# Mutating a minibinder against a Paracoccus DUF4174 protein

The site on this DUF4174 domain-containing protein from Paracoccus is chemically mixed. Methionine, phenylalanine, proline and alanine lie beside acidic side chains and polar loop backbone. Covering nonpolar surface releases water favorably, but covering a polar group costs energy unless the binder replaces its hydrogen bonds. A binder has to balance the two.

Target sequence: MAASVEEWRQNKAAPLAADTVDLDAFRWEARPVVVMAPSADDADFTRQMEVFAEAAAEIAERDMVIVTDTDPQADGTLRRKLSPQGFAVYLIGKDGGVKFSAAEPVGMSRLAEIIDAMPMRRREMRDDG

Starting minibinder, 63 residues: MRRRAELDREFRAALRRLARESRNDPRPLRPFRRFYRKYFGKRENAQRFWAFFQLFIRLRRSQ

The predicted pose of the binder on its target:
Amino acid sequence: MAASVEEWRQNKAAPLAADTVDLDAFRWEARPVVVMAPSADDADFTRQMEVFAEAAAEIAERDMVIVTDTDPQADGTLRRKLSPQGFAVYLIGKDGGVKFSAAEPVGMSRLAEIIDAMPMRRREMRDDG
Amino acid sequence: MRRRAELDREFRAALRRLARESRNDPRPLRPFRRFYRKYFGKRENAQRFWAFFQLFIRLRRSQ
């Protein structure tokens, strides 16, 4: 039932449900982007997922892992830790720290800008040459 | 068994048609969700749903 890093590598842009993800397994492998919403039909949630579906290559290039939580009734440590009010997006670095959050949909260019300024990301870009 | 194979082919053909017809729609998730529900009902398997949505977006781009 749990999603693995190996499965994520086969399609890095594929969203994963929060109840199938152990974020500790992704530490140093991926940058989680956690999309919290009160339901799968939430307008901000659907807008955010459209943005990500159009940006699959950009997501994969930056080792992002899209994690969705659209069921506030589910017992989730991540939802408890982040304490969203309705719709929220969180960008988590490879080190596990929250680097950005918003209460409204965020564009891929904004997320890319934040990620590309990170020291580890800048090193990655130099090594890929 | 044959019926499932025929339905899969019909679904994929209809998906390609939707992708072509909606290629310039800036809000593709709503028409896709409506289409998806026609074939799978309101019981959504999230993994299957997003996999087909990714395919749909790729089909829109590839013509």

All structures and effects on binding here are computed predictions, and none has been measured.

At the start, binder helix 3 lays W50 against target P15, F45 and M49, while binder F53, Q54, I57 and R61 continue along that face. Helix 2 sets L29 against target T46 and E50. Each mutant is made from, and compared with, the best design so far, called the template.

## L29Y and W50M

The mutant with L29Y and W50M is expected to be a much weaker binder. In the template, binder L29 has a backbone hydrogen bond to target E50, and binder W50 covers nonpolar surface. Tyrosine adds bulk at one position, while methionine removes a broad, rigid ring at the other. Either could spoil the fit, but no reliable bound structure emerges to tell us which.

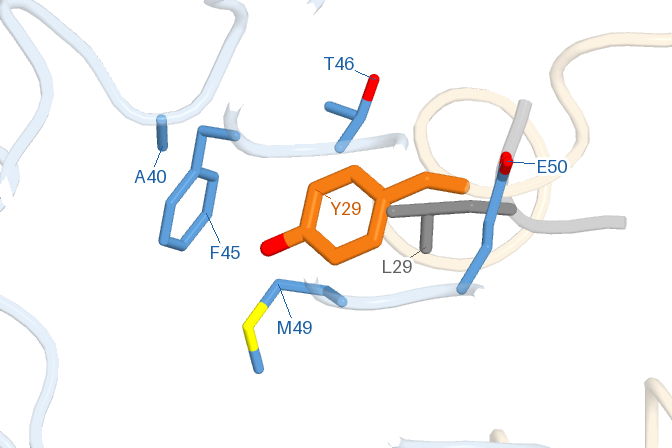
L29Y near target T46, M49 and E50, with the old side chain gray, the new one orange and target residues blue. The close-ups each come from a single predicted structure, whose polar contacts are dashed; only those that persist from model to model count as bonds in the text.

## A51V and Q54F

A51V with Q54F is strongly favored by the calculation. Binder Q54 hydrogen-bonds to target N11 and the backbone of A13. Phenylalanine gives up those bonds and settles among target A13, P15, M49, F52 and A53, where loop meets helix. Binder V51 reaches target P15, whereas alanine has no consistent partner.

The binder also moves, bringing its Q47 against target A17 and its R27 away from the like charge of target R47. Nonpolar burial probably explains much of the gain, though neither mutation is tested alone. This mutant becomes the template.

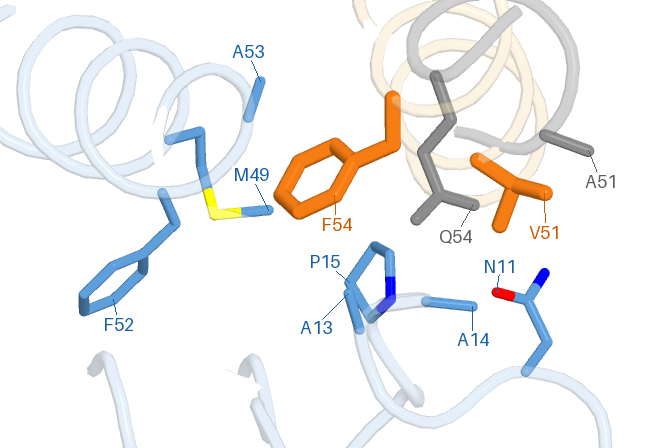
Q54F and A51V with target N11, A13, P15, M49, F52 and A53.

## V51Q and I57A

For V51Q with I57A, the predicted effect is about neutral. Binder Q51 still touches target P15, adding a hydrogen bond to its backbone and contact with target A14. Shortening binder I57 keeps contact with target A53 but loses target E54. A gain may offset a loss, or both may matter little. The template is unchanged.

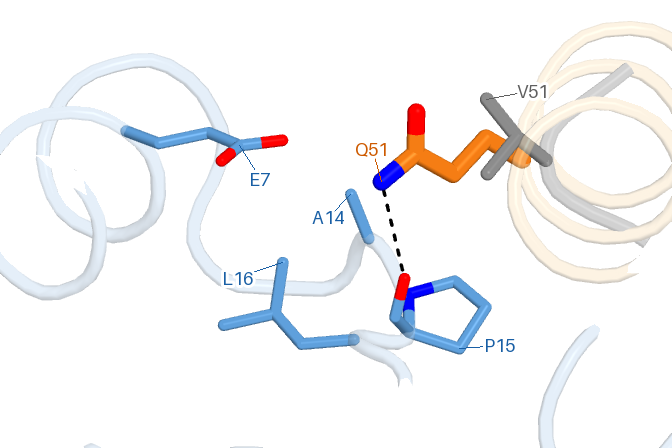
V51Q beside target A14, P15 and L16.

## F54A and R58K

Combining F54A and R58K is predicted to destabilize the complex greatly. Alanine removes the ring that lies between the target's loop and helix, and lysine replaces an arginine that hydrogen-bonds to target N11. An unfilled nonpolar pocket is a plausible cause, although the mutant cannot be placed on the target with confidence.

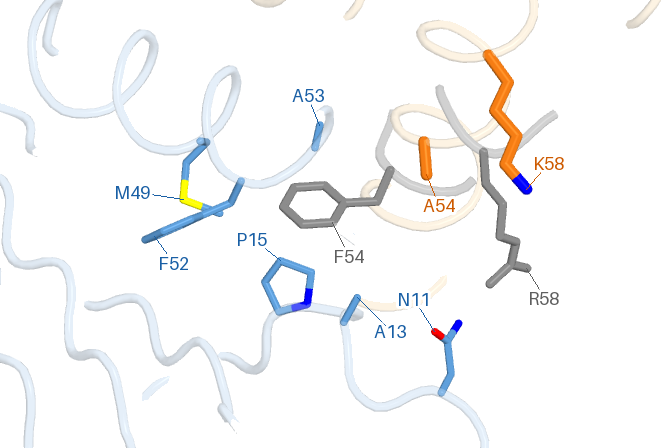
F54A and R58K with target N11, P15, M49 and F52.

## I57R and R61K

The calculation disfavors I57R with R61K. Binder R57 still lies against target A53 and E54, and forms a salt bridge with the latter. Binder K61 keeps a hydrogen bond to that glutamate's backbone but loses the salt bridge and packing of R61. The ion pair thus merely moves, perhaps at the cost of putting charge beside a nonpolar alanine.

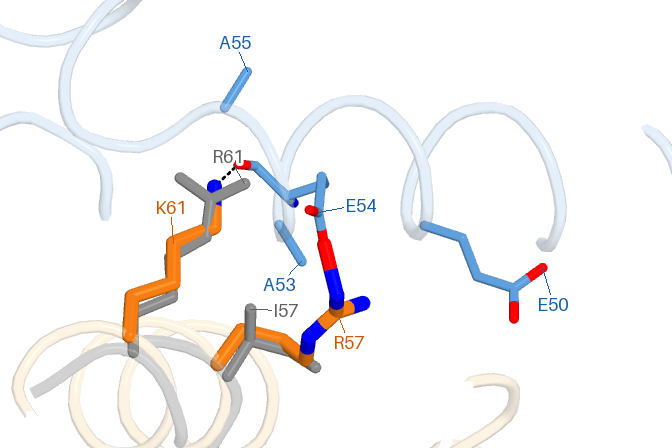
I57R and R61K near target A53, E54 and A55.

## F53Y and R61A

With F53Y and R61A, the design is expected to be a stronger binder. Binder Y53 stays on target A53 but loses the contact that phenylalanine makes with target E50. Binder A61 gives up all of arginine's interactions with target E54, including the salt bridge.

These losses do not explain the improvement. They do suggest that the salt bridge is dispensable, as exposed ion pairs often are, since water solvates the separate charges well. Both mutations enter the template.

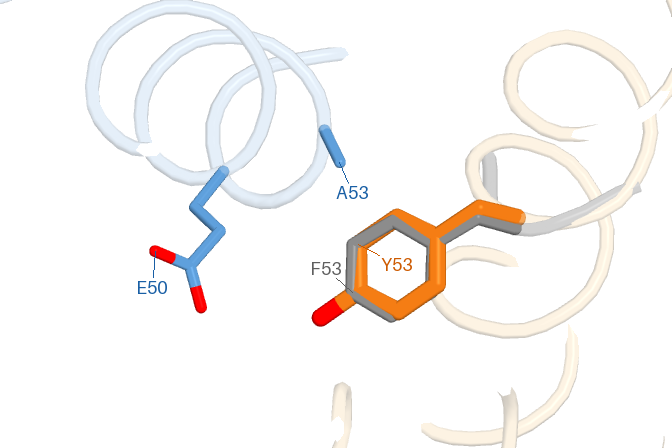
F53Y beside target E50 and A53.

## L29H and F54V

The predicted effect of L29H with F54V is strongly negative. Histidine puts a polar ring where binder L29 rests on target E50. Valine is probably too short to span target P15, M49 and F52 as binder F54 does. With no dependable model of the bound mutant, both explanations rest on the template's contacts.

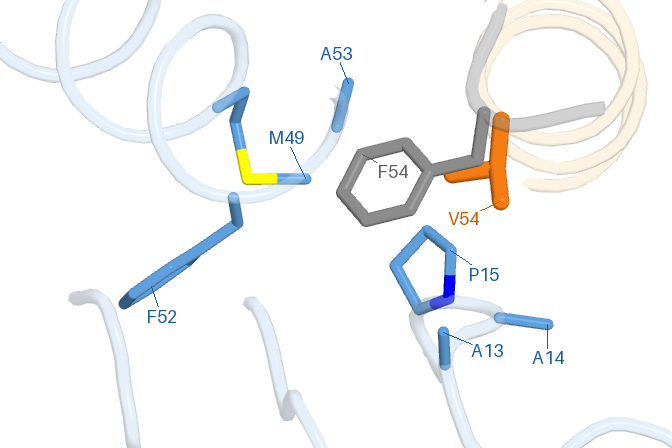
F54V overlaid on the template's pose, among target P15, M49, F52 and A53.

## Q47Y and F54I

Q47Y together with F54I is heavily disfavored by the calculation. Binder Q47 hydrogen-bonds to the backbone of target P15 and touches target A17, a geometry tyrosine is unlikely to copy. Isoleucine keeps binder position 54 hydrophobic but is branched rather than flat. Shape may therefore matter, though the mutant's placement is too uncertain to inspect.

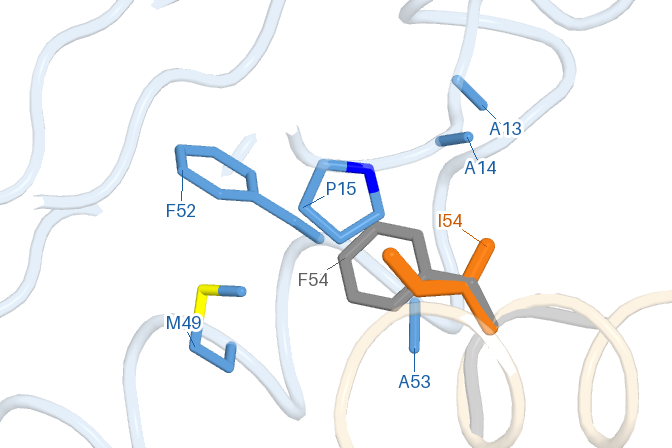
F54I superimposed on the template's pose, with target A13, P15, M49 and F52.

## I57K and R58G

Introducing I57K and R58G is predicted to destabilize the complex severely. Binder K57 retains contact with target A53 and E54 and gains a salt bridge to the latter. Binder G58 loses the hydrogen bond to target N11, and binder E44 now approaches target D41, another negative charge. Glycine may also loosen the helix. Again, a new salt bridge from position 57 is not enough to improve the prediction.

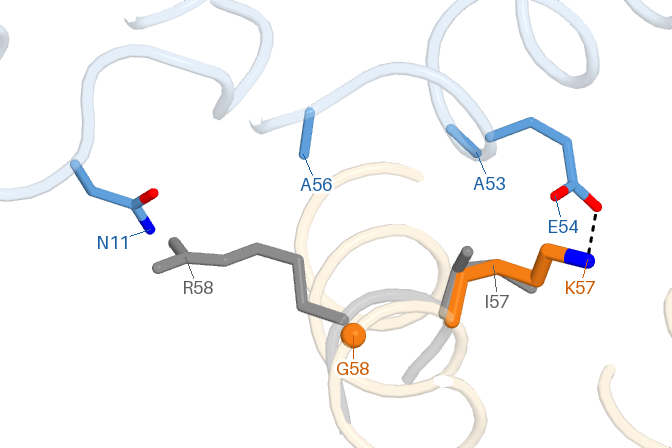
I57K and R58G with target N11, A53, E54 and A56.

## P28R and W50M

A much weaker binder is expected from P28R with W50M. In the template, binder P28 only grazes target E54, whereas binder W50 lies across target F45, T46 and M49. The mutant finds no well-defined position on the target. Both mutants containing W50M fare this way, which points toward the lost indole ring without isolating it.

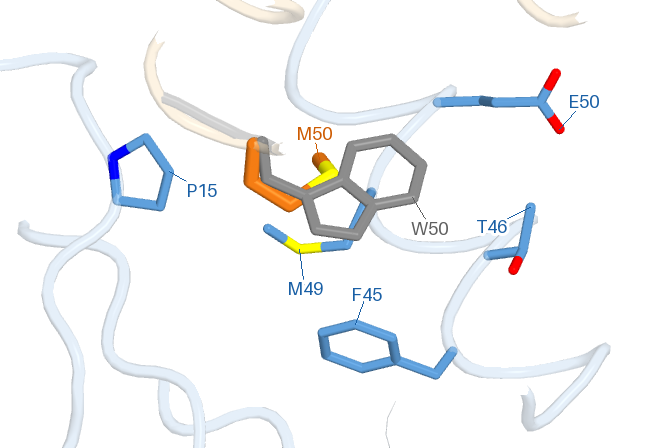
W50M overlaid on the template's pose, near target F45, T46 and M49.

## L29W and W50F

The calculation strongly disfavors L29W with W50F. Phenylalanine keeps binder position 50 aromatic but offers less surface to the target helix, while tryptophan at binder position 29 may crowd target E50. The modelled arrangement is unreliable, so the cause remains open.

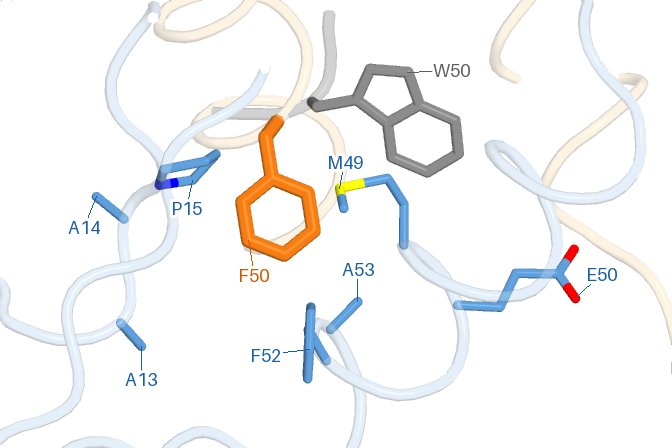
W50F with target P15, M49, F52 and A53.

## F54M and R58L

F54M with R58L has a large negative predicted effect. Binder M54 touches target A13, A14 and A53, but no longer P15, M49 or F52. Binder L58 loses the hydrogen bond to target N11 and only brushes target A56. A flexible chain seems to fill the pocket less well than a ring, though the missing bond may also contribute.

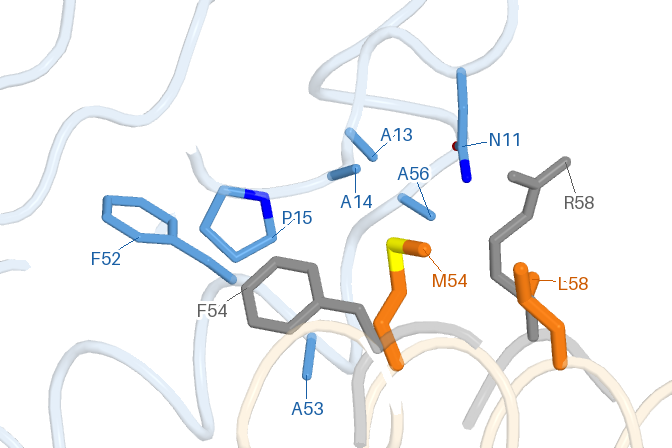
F54M and R58L among target N11, A13, A14, A53 and A56.

## A46S and V51R

A46S with V51R is predicted to leave the complex about as stable as before. Binder residue 46 stays peripheral, skimming target A40 and now F45. Binder R51 meets target P15 more lightly than valine does, and binder Q47 loses its hydrogen bond to that proline's backbone. This edge appears tolerant, but neither mutation is carried forward.

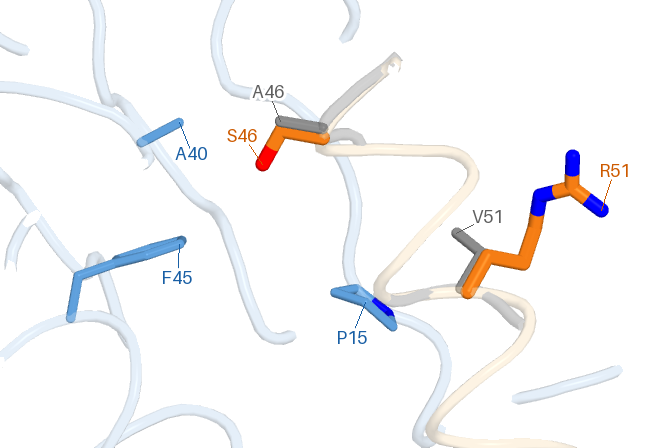
V51R and A46S near target P15, A40 and F45.

## R33Y and F54Y

The mutant carrying R33Y and F54Y is expected to be a far weaker binder. Binder R33 makes only glancing contact with target T46, so suspicion falls on position 54. Tyrosine adds a hydroxyl there that might clash or be buried without a partner. No trustworthy bound structure is available to check this.

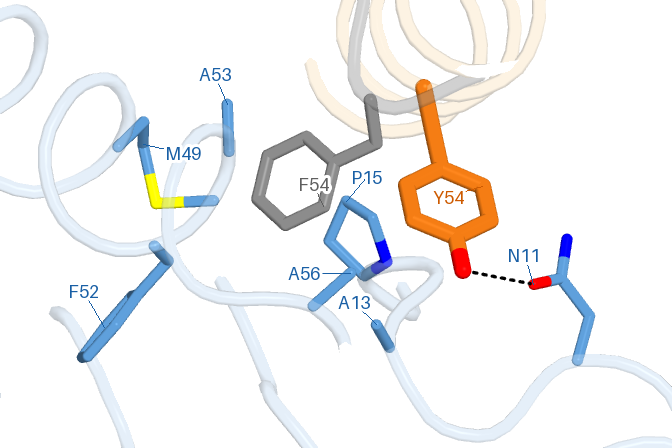
F54Y with target A13, P15, M49, F52 and A53.

## F54A and I57A

Pairing F54A with I57A is predicted to destabilize the complex markedly. Binder A54 touches only target A53, and binder A57 only target E54. The hydrogen bonds from binder Q47 and R58 to the target loop also disappear. Since I57A is tolerated alongside V51Q in an earlier template, removing the phenyl ring is the likelier cause.

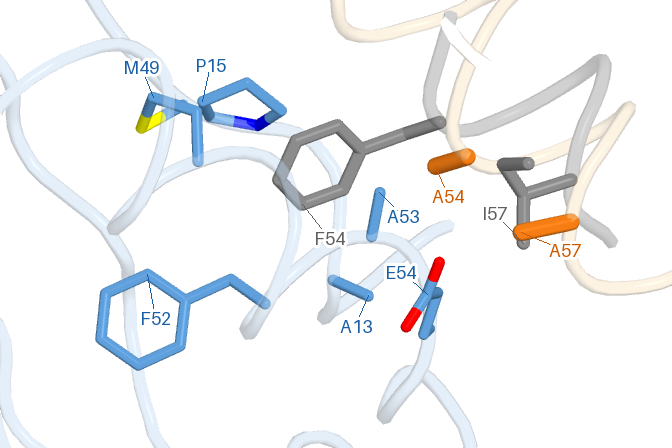
F54A and I57A beside target P15, M49, F52, A53 and E54.

## R33Q and F54I

For R33Q with F54I, the predicted effect is negative. The binder docks differently, with its I54 on target M49, E50 and A53, away from the loop. Binder Q33 trades arginine's light touch on target T46 for hydrogen bonds to target E7 and the backbone of P15. These may partly compensate, since the predicted loss is smaller than when F54I accompanies Q47Y.

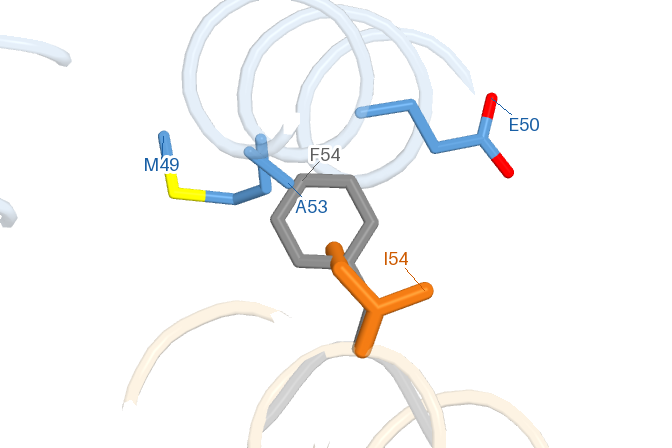
F54I near target M49, E50 and A53, with the template binder laid onto the new pose.

## The final design and what the target wants

The best design carries A51V, F53Y, Q54F and R61A. Its interface is confidently modelled, and it is expected to be a much stronger binder than the starting design.

Final sequence: MRRRAELDREFRAALRRLARESRNDPRPLRPFRRFYRKYFGKRENAQRFWVFYFLFIRLRASQ

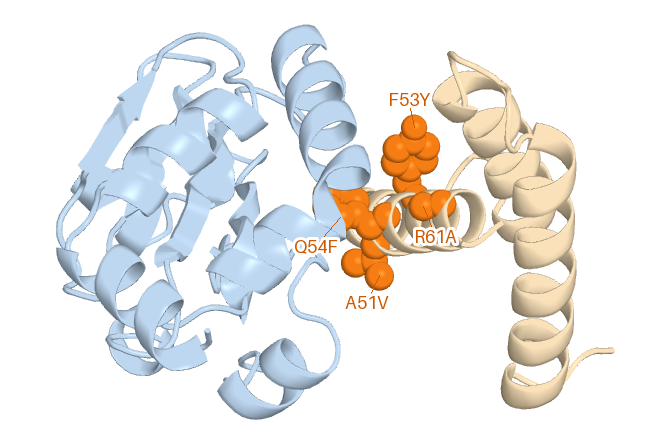
The final complex, with the target pale blue, the binder pale orange and side chains that differ from the start as orange spheres.

The predictions favor a helix that presents aromatic rings to the target's nonpolar surface. Binder position 54 prefers phenylalanine, set among target A13, P15, M49, F52 and A53. Binder position 50 prefers tryptophan, across target F45, T46 and M49. Every mutant replacing either is disfavored, even with another aromatic residue, although each also carries a second mutation.

Around this core, the favored binder places L29 on target E50, Y53 on target A53 and the nonpolar I57 on target A53 and E54. Its polar Q47 and R58 hydrogen-bond to the target loop. Binder position 51 appears to accept valine, glutamine or arginine, and alanine suffices at position 61.

The calculations argue against shrinking the core rings, adding a hydroxyl at binder position 54, or trading I57 for a positive charge aimed at target E54. Glycine at binder position 58 is also suspect. At this site, they favor closely fitted nonpolar contact over added salt bridges.